The starting design was an antibody Fv set against CD209 antigen-like protein E from Percomorphaceae, with both of its chains touching the target. Structures and outcomes alike were computed, so every statement about binding is a prediction from a modelled interface.

Target, possibly a single domain of the protein: MSCYFKSTERKIWPESKADCQSRGANLVIINNKEEQEFIELNMRGESWIGLTASYKSKTGEHEWEWMDGSPLTEAFWAPGQQDPVHGFSAVCCEIKGKWTRSQSSISKTWICEKLFLTDDIRKIKISE

Starting design: VH: EVQLLESGGGLVQPGGSLRLSCAASGFKDPKPFTMWVRQAPGKGLEWVSSITKGKNRTFYADTVKGRFTISRDNSKNTLYLQMNSLRAEDTAVYYCARWSDEDDDDSMYWGQGTLVTVSS VL: QSALTQPASVSGSPGQSITISCTGTSSDFGADSYVSWYQQHPGKAPKLMIYDNNKRLSGVSNRFSGSKSGNTASLTISGLQAEDEADYYCSSVGSDNKEVFGTGTKVTVL

The two are predicted to dock like this:
């Protein structure tokens, strides 16, 4: 289970990342449709999420990579936005609730996510 | 027993053309990230061109753009560098280099180089 | 485009640590630039030692370490040995996917 925060301030992507981390959180990682729909409904706006274009020395290409180092799997890109570009990071959720890409040097609001790693009460609740 | 073998170097007049080959053996990936790096006699290393893994995007140093073309034949596991409009300053040993195929093997393999001499 | 700046030579005695600097412009060393270090013995092809600023290739001694801060990258060789005598080159991949090599540093082991 995650708790989400949307900033009222605007910062460039690296500073937004640092702010989330100073709170014991990360820029949001969106791994599934349910999470995307929750953010679309509750946190609409042009906000940084935890997905950035990273150069890969072994391929010579940029690839989208989440804050935790995991690769992009299920994605919610607006049309024509999915290609990773040097110096760009992902933005949600202004354009039809979908992701767009923007230069990481532009100031935007951001969304943090704090993940609860274990909770025996939640495990029992899910099982029931 | 992986190997990269450059060939196609030689003596050529200014304005001439050469095609360098880099034959890869012992490798499985048909579409590797591969590059050409040159070194003029007694000088440092200079990047010439790269072709990316899988997507075949190509990039060139400003000094060769428009004159050189990198390509590969994936069925032959061979990288090429077509060099046109050659100039004296293109005189160098040309190396090809590529990453290993194995995910847990962080190795980059180099050929021994092929000499290109551009002189009248 | 200008080569990255390296000292022409660096020397040290066996067992010492030495550091080779590699300096570029902000365009060479932007937030997403990635530095590599190559070793070249006379008459041999270059050998990649470090990639992605600080990642050591398989078979490279842990005596070699890389770092990057601002517009400067550094290669440190600790416990200097005779076999470390070679030319060393940094390189950087910039925002346009072009690679730029440094001017090269000759390391001499006294």
């Amino acid at each position: 289970m995650s708790c989400y925060f949307k900033s009222t301030e605007r910062k460039i992507w690296p500073e937004s990342k640092a702010d989330c981390q100073s709170r014991g959180a990360n820029l949001v990682i969106i791994n599934n449709k349910e999470e995307q729909e929750f953010i679309e409904l509750n946190m609409r706006g042009e906000s940084w999420i935890g997905l950035t274009a990273s150069y890969k020395s072994k391929t010579g290409e940029h690839e989208w990579e989440w804050m935790d180092g995991s690769p992009l799997t299920e994605a919610f890109w607006a049309p024509g936005q999915q290609d990773p570009v040097h110096g760009f990071s992902a933005v949600c959720c202004e354009i039809k609730g979908k992701w767009t890409r923007s230069q990481s040097s532009i100031s935007k609001t951001w969304i943090c996510e704090k993940l609860f790693l274990t909770d025996d009460i939640r495990k029992i609740k899910i099982s029931e | 027993e992986v190997q990269l073998l450059e060939s196609g170097g030689g003596l050529v007049q200014p304005g001439g053309s050469l095609r360098l080959s880099c034959a890869a053996s012992g490798f499985k990936d048909p579409k590797p990230f591969t590059m050409w790096v040159r070194q003029a006699p007694g000088k440092g290393l200079e990047w010439v061109s790269s072709i990316t893994k899988g997507k075949n995007r190509t990039f060139y140093a400003d000094t060769v753009k428009g004159r050189f073309t990198i390509s590969r034949d994936n069925s032959k596991n061979t990288l090429y560098l077509q060099m046109n409009s050659l100039r004296a300053e293109d005189t160098a040993v040309y190396y090809c280099a590529r990453w290993s195929d194995e995910d847990d093997d962080d190795s980059m393999y180099w050929g021994q180089g092929t000499l290109v001499t551009v002189s009248s | 485009q200008s080569a990255l700046t390296q000292p022409a030579s660096v020397s040290g005695s066996p067992g010492q640590s030495i550091t080779i600097s590699c300096t570029g412009t902000s365009s060479d060393f932007g937030a997403d630039s990635y530095v590599s270090w190559y070793q070249q013995h006379p008459g041999k092809a270059p050998k990649l030692m470090i990639y992605d600023n600080n990642k050591r290739l398989s078979g490279v001694s842990n005596r070699f370490s890389g770092s990057k801060s601002g517009n400067t990258a550094s290669l440190t060789i600790s416990g200097l040995q005779a076999e470390d005598e070679a030319d060393y080159y940094c390189s950087s991949v910039g925002s346009d996917n072009k690679e730029v090599f440094g001017t090269g540093t000759k390391v001499t082991v006294l």

Numbering is sequential along each chain, and residues without a heavy-chain or light-chain label are the target's. The heavy chain gripped the stretch from Ser57 to Glu61. Heavy-chain Phe33 and Trp99 lay against it, heavy-chain Thr52 and Arg57 formed a hydrogen bond and a salt bridge with Glu61, and heavy-chain Asp106 paired with Lys58. Light-chain Tyr34 and Val93 rested on Tyr55, while light-chain Asp32 and Ser95 reached the loop bearing His86 and Gly87.

The first trial put phenylalanine in place of light-chain Ala31, which was predicted to help binding. The alanine, in CDR-L1, had made no lasting contact, whereas the ring lay against Trp13, Pro14, Thr52 and Ser104. Light-chain Asp32 and Ser95 also gained hydrogen bonds, to Ser89 and Gly87 respectively. Covering the unused, partly nonpolar surface around Trp13 probably explained the gain, and this variant became the incumbent.

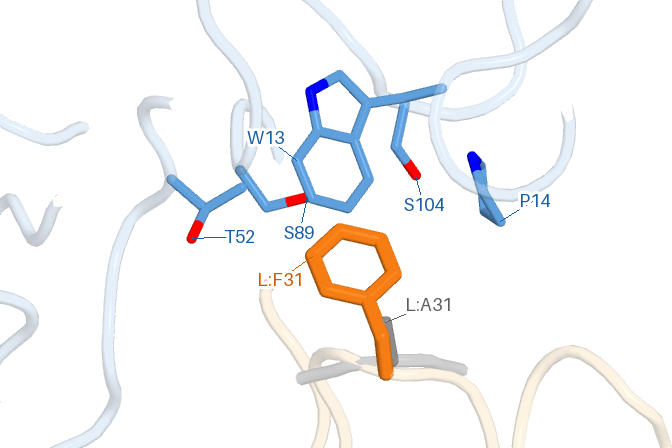
Phenylalanine in place of light-chain Ala31 near Trp13, Pro14 and Thr52, with the old side chain gray, the new one orange and target residues blue. The close-ups each come from a single predicted structure, whose polar contacts are dashed; some don't hold up in repeat predictions, and the text doesn't count them.

The second trial combined asparagine in place of heavy-chain Arg57, threonine in place of heavy-chain Ser100 and alanine in place of light-chain Phe31. This variant was expected to bind more loosely and was set aside. The salt bridge to Glu61 became a hydrogen bond, heavy-chain position 100 stayed clear of the target, and the contacts around Trp13 vanished. Undoing the previous gain was the likeliest cause, though the mutations were not separated.

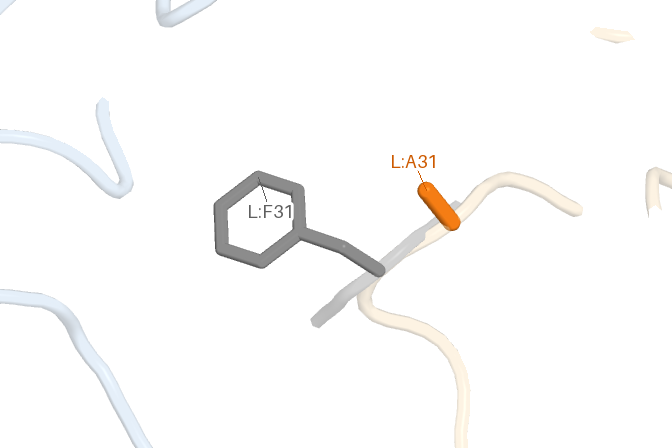
Alanine in place of light-chain Phe31, with no target residue near enough to be drawn.

With phenylalanine in place of light-chain Asp32, the third trial gave a complex predicted to be about as stable as before. The ring gave up the hydrogen bond to Ser89 and met Trp13, Thr52, Ser89 and Ser104, but light-chain Phe31 lost Thr52 and Ser104. The neighboring rings seemed to divide much the same surface between them. The incumbent stood.

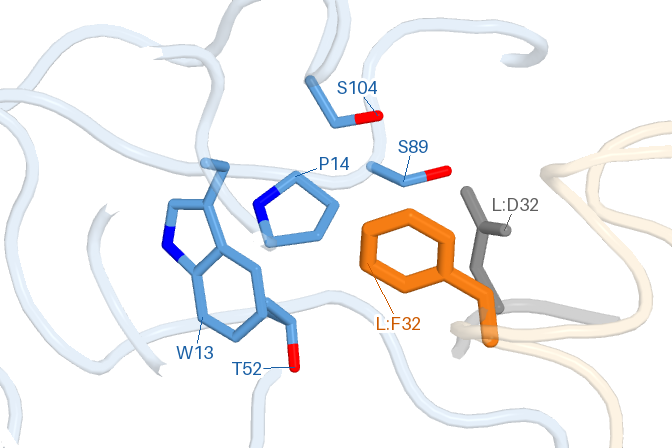
Phenylalanine in place of light-chain Asp32 near Trp13, Thr52, Ser89 and Ser104.

In the fourth trial, isoleucine in place of light-chain Tyr34 was modelled as roughly binding-neutral and was not kept. Both side chains leaned on Tyr55, suggesting that a branched aliphatic group could serve there as well as a ring. Light-chain Tyr51 and Asp52 gained contacts around Ser57, while heavy-chain Phe33 lost that residue and light-chain Ser95 lost its backbone bond to Gly87.

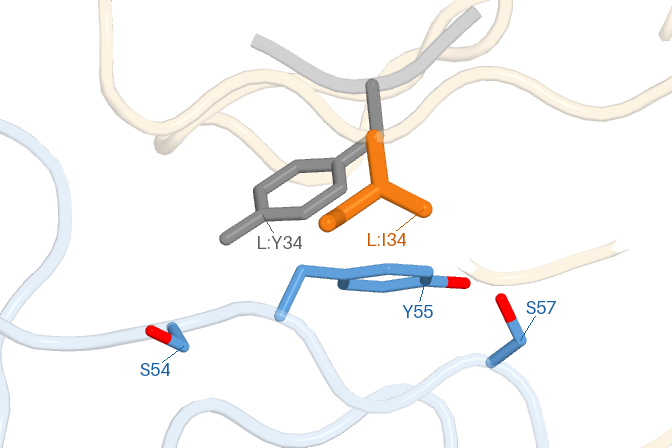
Isoleucine in place of light-chain Tyr34 near Ser54, Tyr55 and Ser57.

Given serine in place of heavy-chain Thr52 in the fifth trial, the binder was expected to hold the target more loosely, so threonine stayed. Serine preserved the hydrogen bond to Glu61 but no longer touched Gly60. Heavy-chain Lys55 also lost Glu61, and heavy-chain Phe33 lost Ser57. The threonine methyl group probably filled the space beside the glycine and helped seat CDR-H2.

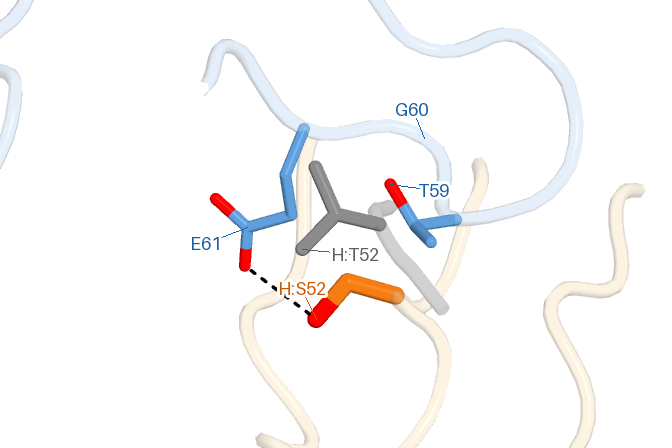
Serine in place of heavy-chain Thr52 near Thr59, Gly60 and Glu61.

The sixth trial placed phenylalanine, isoleucine and glutamate in place of light-chain Asp32, Tyr34 and Ser95, respectively, and the complex was predicted to be more stable. The glutamate, in CDR-L3, retained the backbone bond to Gly87 and extended to hydrogen-bond with Ser89 and Ser104, whose hydroxyls suit a carboxylate. The new ring again covered Trp13 and Thr52, the isoleucine held Tyr55, and light-chain Phe31 exchanged Pro14 and Ser104 for Lys17. Since the other two mutations had been neutral singly, glutamate was a plausible source of the gain, but it was not tested alone and may have needed them. All three entered the incumbent.

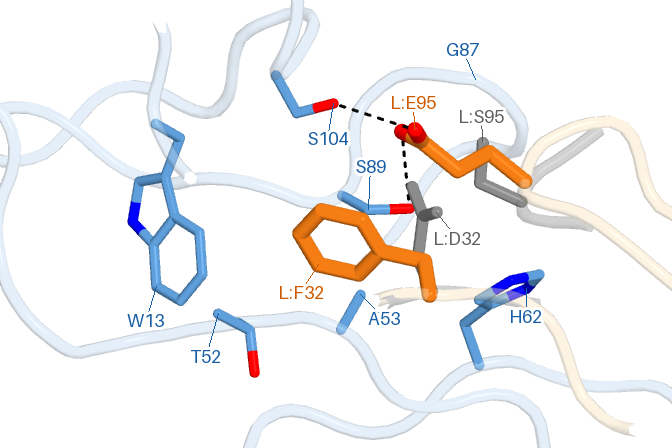
Glutamate in place of light-chain Ser95 and phenylalanine in place of light-chain Asp32, near Trp13, Gly87, Ser89 and Ser104.

The seventh trial introduced glutamate in place of heavy-chain Asp106, serine in place of light-chain Phe32 and histidine in place of light-chain Glu95. Together they were predicted to hinder binding and were dropped. The salt bridge to Lys58 survived, but the serine only grazed Ala53 and the histidine lay against Gly87 without bonding to Ser89 or Ser104. These light-chain losses offered the readiest explanation, although heavy-chain Phe33 also withdrew from Ser57 and Lys58.

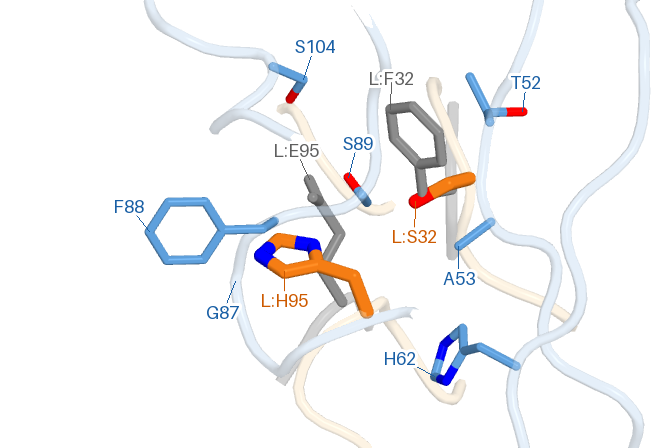
Histidine in place of light-chain Glu95 and serine in place of light-chain Phe32, near Ala53, Gly87, Ser89 and Ser104.

The eighth trial used glutamate, aspartate and serine in place of light-chain Phe31, Phe32 and Glu95, respectively. Looser binding was expected, and the incumbent remained. The new glutamate formed a salt bridge with Lys17 and the serine bonded to His86, but the aspartate made only glancing contacts. The new polar pairings apparently could not repay the loss of both rings from Trp13 and of the bonds to Ser89 and Ser104.

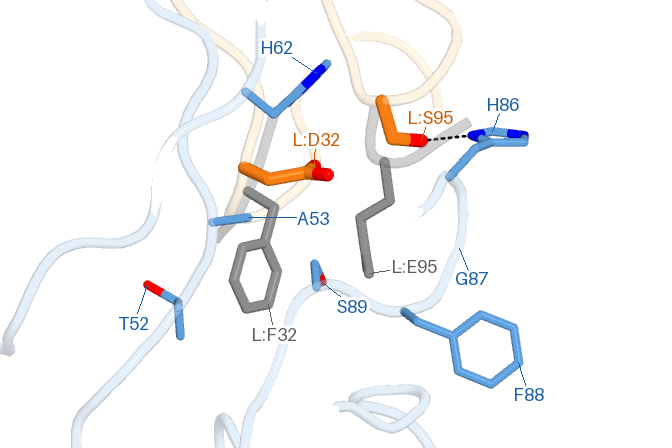
Aspartate in place of light-chain Phe32 and serine in place of light-chain Glu95, near Thr52, His86, Gly87 and Ser89.

With proline in place of light-chain Phe32, the ninth trial gave a complex predicted to be less stable, and it was discarded. Proline scarcely reached Ala53 and Ser89, abandoning Trp13, Thr52 and Ser104, while light-chain Phe31 shifted from Lys17 to Pro14. Because aspartate had matched phenylalanine in the earlier background, the cost may have come from losing the ring's contacts with no hydrogen bond in exchange, or from proline constraining the loop.

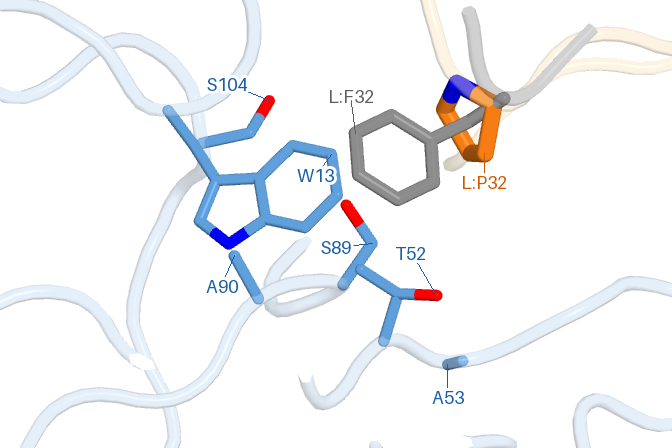
Proline in place of light-chain Phe32 near Trp13, Thr52, Ala53 and Ser89.

In the tenth trial, tyrosine in place of heavy-chain Phe33 and valine in place of light-chain Ile34 were together modelled as about binding-neutral. Valine still met Tyr55, and tyrosine kept Thr59 and Gly60 while releasing Ser57 and Lys58. The contacts did not explain why that loss cost so little. Neither mutation was retained.

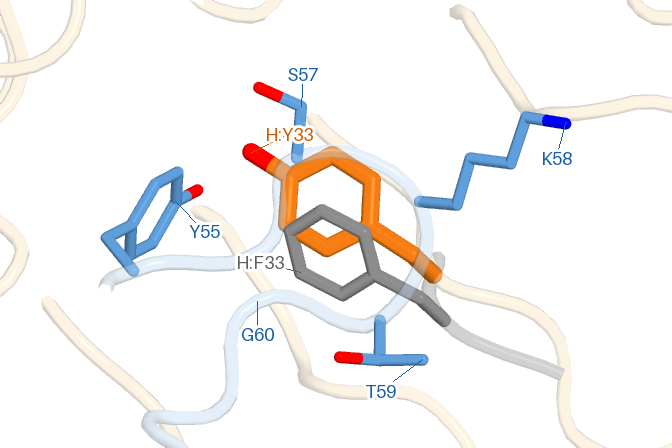
Tyrosine in place of heavy-chain Phe33 near the stretch from Ser57 to Gly60.

The eleventh trial brought valine in place of heavy-chain Asp106, serine in place of light-chain Phe31 and arginine in place of light-chain Ile34. The binder was expected to hold the target more loosely, leaving the incumbent unchanged. Valine touched Lys58 but could not pair with its charge, a role that heavy-chain Asp101 took up. Serine touched Trp13 and bonded to Lys17 but lost Thr52, and arginine kept Tyr55 while bonding to Ser54. The missing ring may have outweighed these new bonds, though any of the mutations could have contributed.

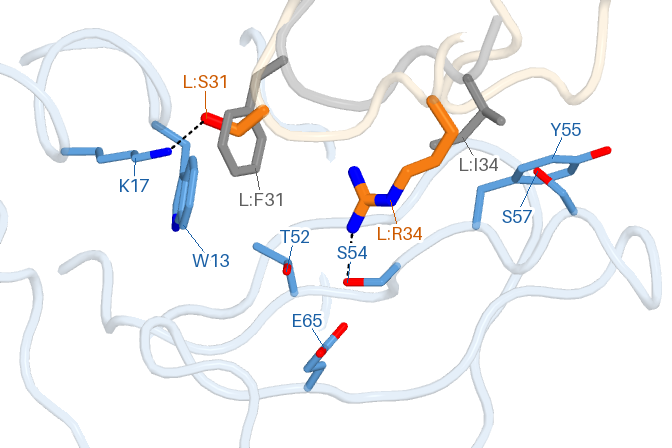
Arginine in place of light-chain Ile34 and serine in place of light-chain Phe31, near Trp13, Lys17, Ser54 and Tyr55.

With arginine in place of heavy-chain Thr52 and tyrosine in place of heavy-chain Lys53, the twelfth trial yielded a less stable predicted complex and was not pursued. The new arginine bonded to the Gly60 backbone and formed a salt bridge with Glu61, but heavy-chain Lys55 and Arg57 both lost that glutamate. Tyrosine only brushed Thr59 and Glu61, without the lysine's backbone bond to Thr59. The added bulk probably disturbed the close fit of CDR-H2.

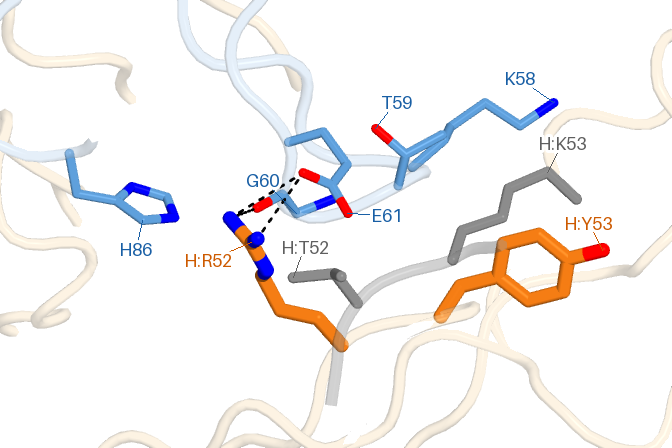
Arginine in place of heavy-chain Thr52 and tyrosine in place of heavy-chain Lys53, near Thr59, Gly60 and Glu61.

In the thirteenth trial, glycine in place of heavy-chain Arg57 was predicted to be roughly binding-neutral and was not adopted. It removed the salt bridge to Glu61 and a hydrogen bond to the Pro84 backbone. Those interactions evidently contributed little, perhaps because immobilizing and desolvating a long, charged side chain offset their benefit.

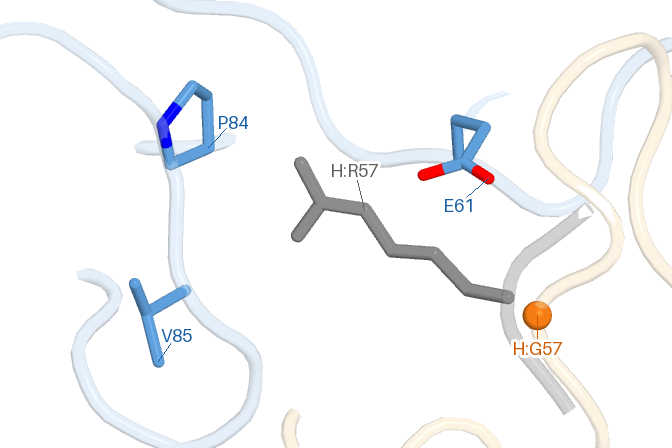
Glycine in place of heavy-chain Arg57 near Glu61, Pro84 and Val85.

The fourteenth trial paired asparagine in place of heavy-chain Arg57 with isoleucine in place of light-chain Val93. The variant was expected to bind more tightly and became the incumbent. Asparagine replaced the arginine's interactions with a neutral hydrogen bond to Glu61, and isoleucine kept the contact with Tyr55, while light-chain Tyr51 lost Lys58. A fuller fit against Tyr55 or a less costly bond to Glu61 could have been responsible, but neither mutation was tested alone. The result also suggested that asparagine had not driven the loss in the second trial.

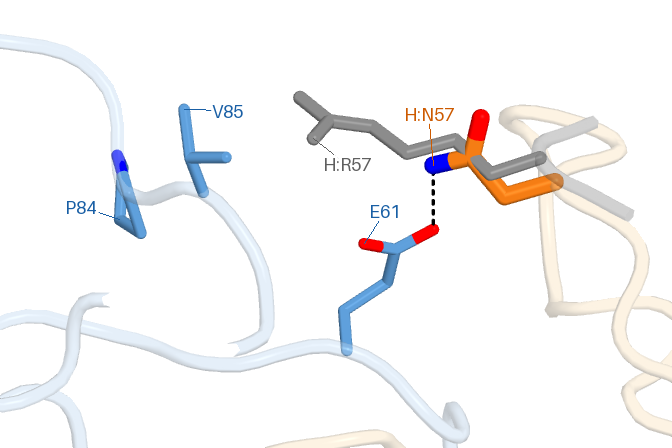
Asparagine in place of heavy-chain Arg57 near Glu61, Pro84 and Val85.

This variant was the best overall, carrying heavy-chain Asn57 and light-chain Phe31, Phe32, Ile34, Ile93 and Glu95. Its predicted binding was far better than that of the starting design, although the modelled interface was only moderately certain.

Final design: VH: EVQLLESGGGLVQPGGSLRLSCAASGFKDPKPFTMWVRQAPGKGLEWVSSITKGKNNTFYADTVKGRFTISRDNSKNTLYLQMNSLRAEDTAVYYCARWSDEDDDDSMYWGQGTLVTVSS VL: QSALTQPASVSGSPGQSITISCTGTSSDFGFFSIVSWYQQHPGKAPKLMIYDNNKRLSGVSNRFSGSKSGNTASLTISGLQAEDEADYYCSSIGEDNKEVFGTGTKVTVL

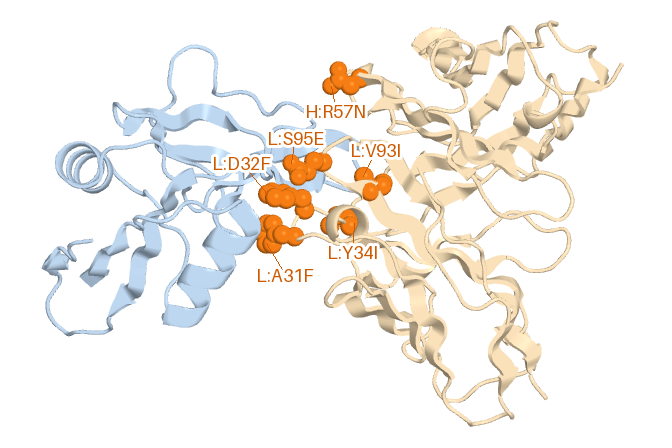
The whole final complex, with the target pale blue, the binder pale orange and side chains that differ from the start as orange spheres.

The predictions favored aromatic cover of Trp13 and Thr52, most clearly from light-chain position 31, with a second ring at light-chain position 32 accompanied by a glutamate at light-chain position 95 that reached Ser89 and Ser104. Tyr55 was well served by hydrophobic side chains at light-chain positions 34 and 93, which did not need to be aromatic. Along Ser57 to Glu61, the favored design kept rings at heavy-chain positions 33 and 99, threonine at heavy-chain position 52, the backbone bond from heavy-chain Lys53 to Thr59, and an acidic partner for Lys58, though several of these were never varied alone. Glu61 did not require a salt bridge from heavy-chain position 57. The predictions argued against trading the incumbent's CDR-L1 rings for small or polar residues, putting proline at light-chain position 32, trimming heavy-chain Thr52 to serine, or crowding heavy-chain positions 52 and 53 with bulky side chains.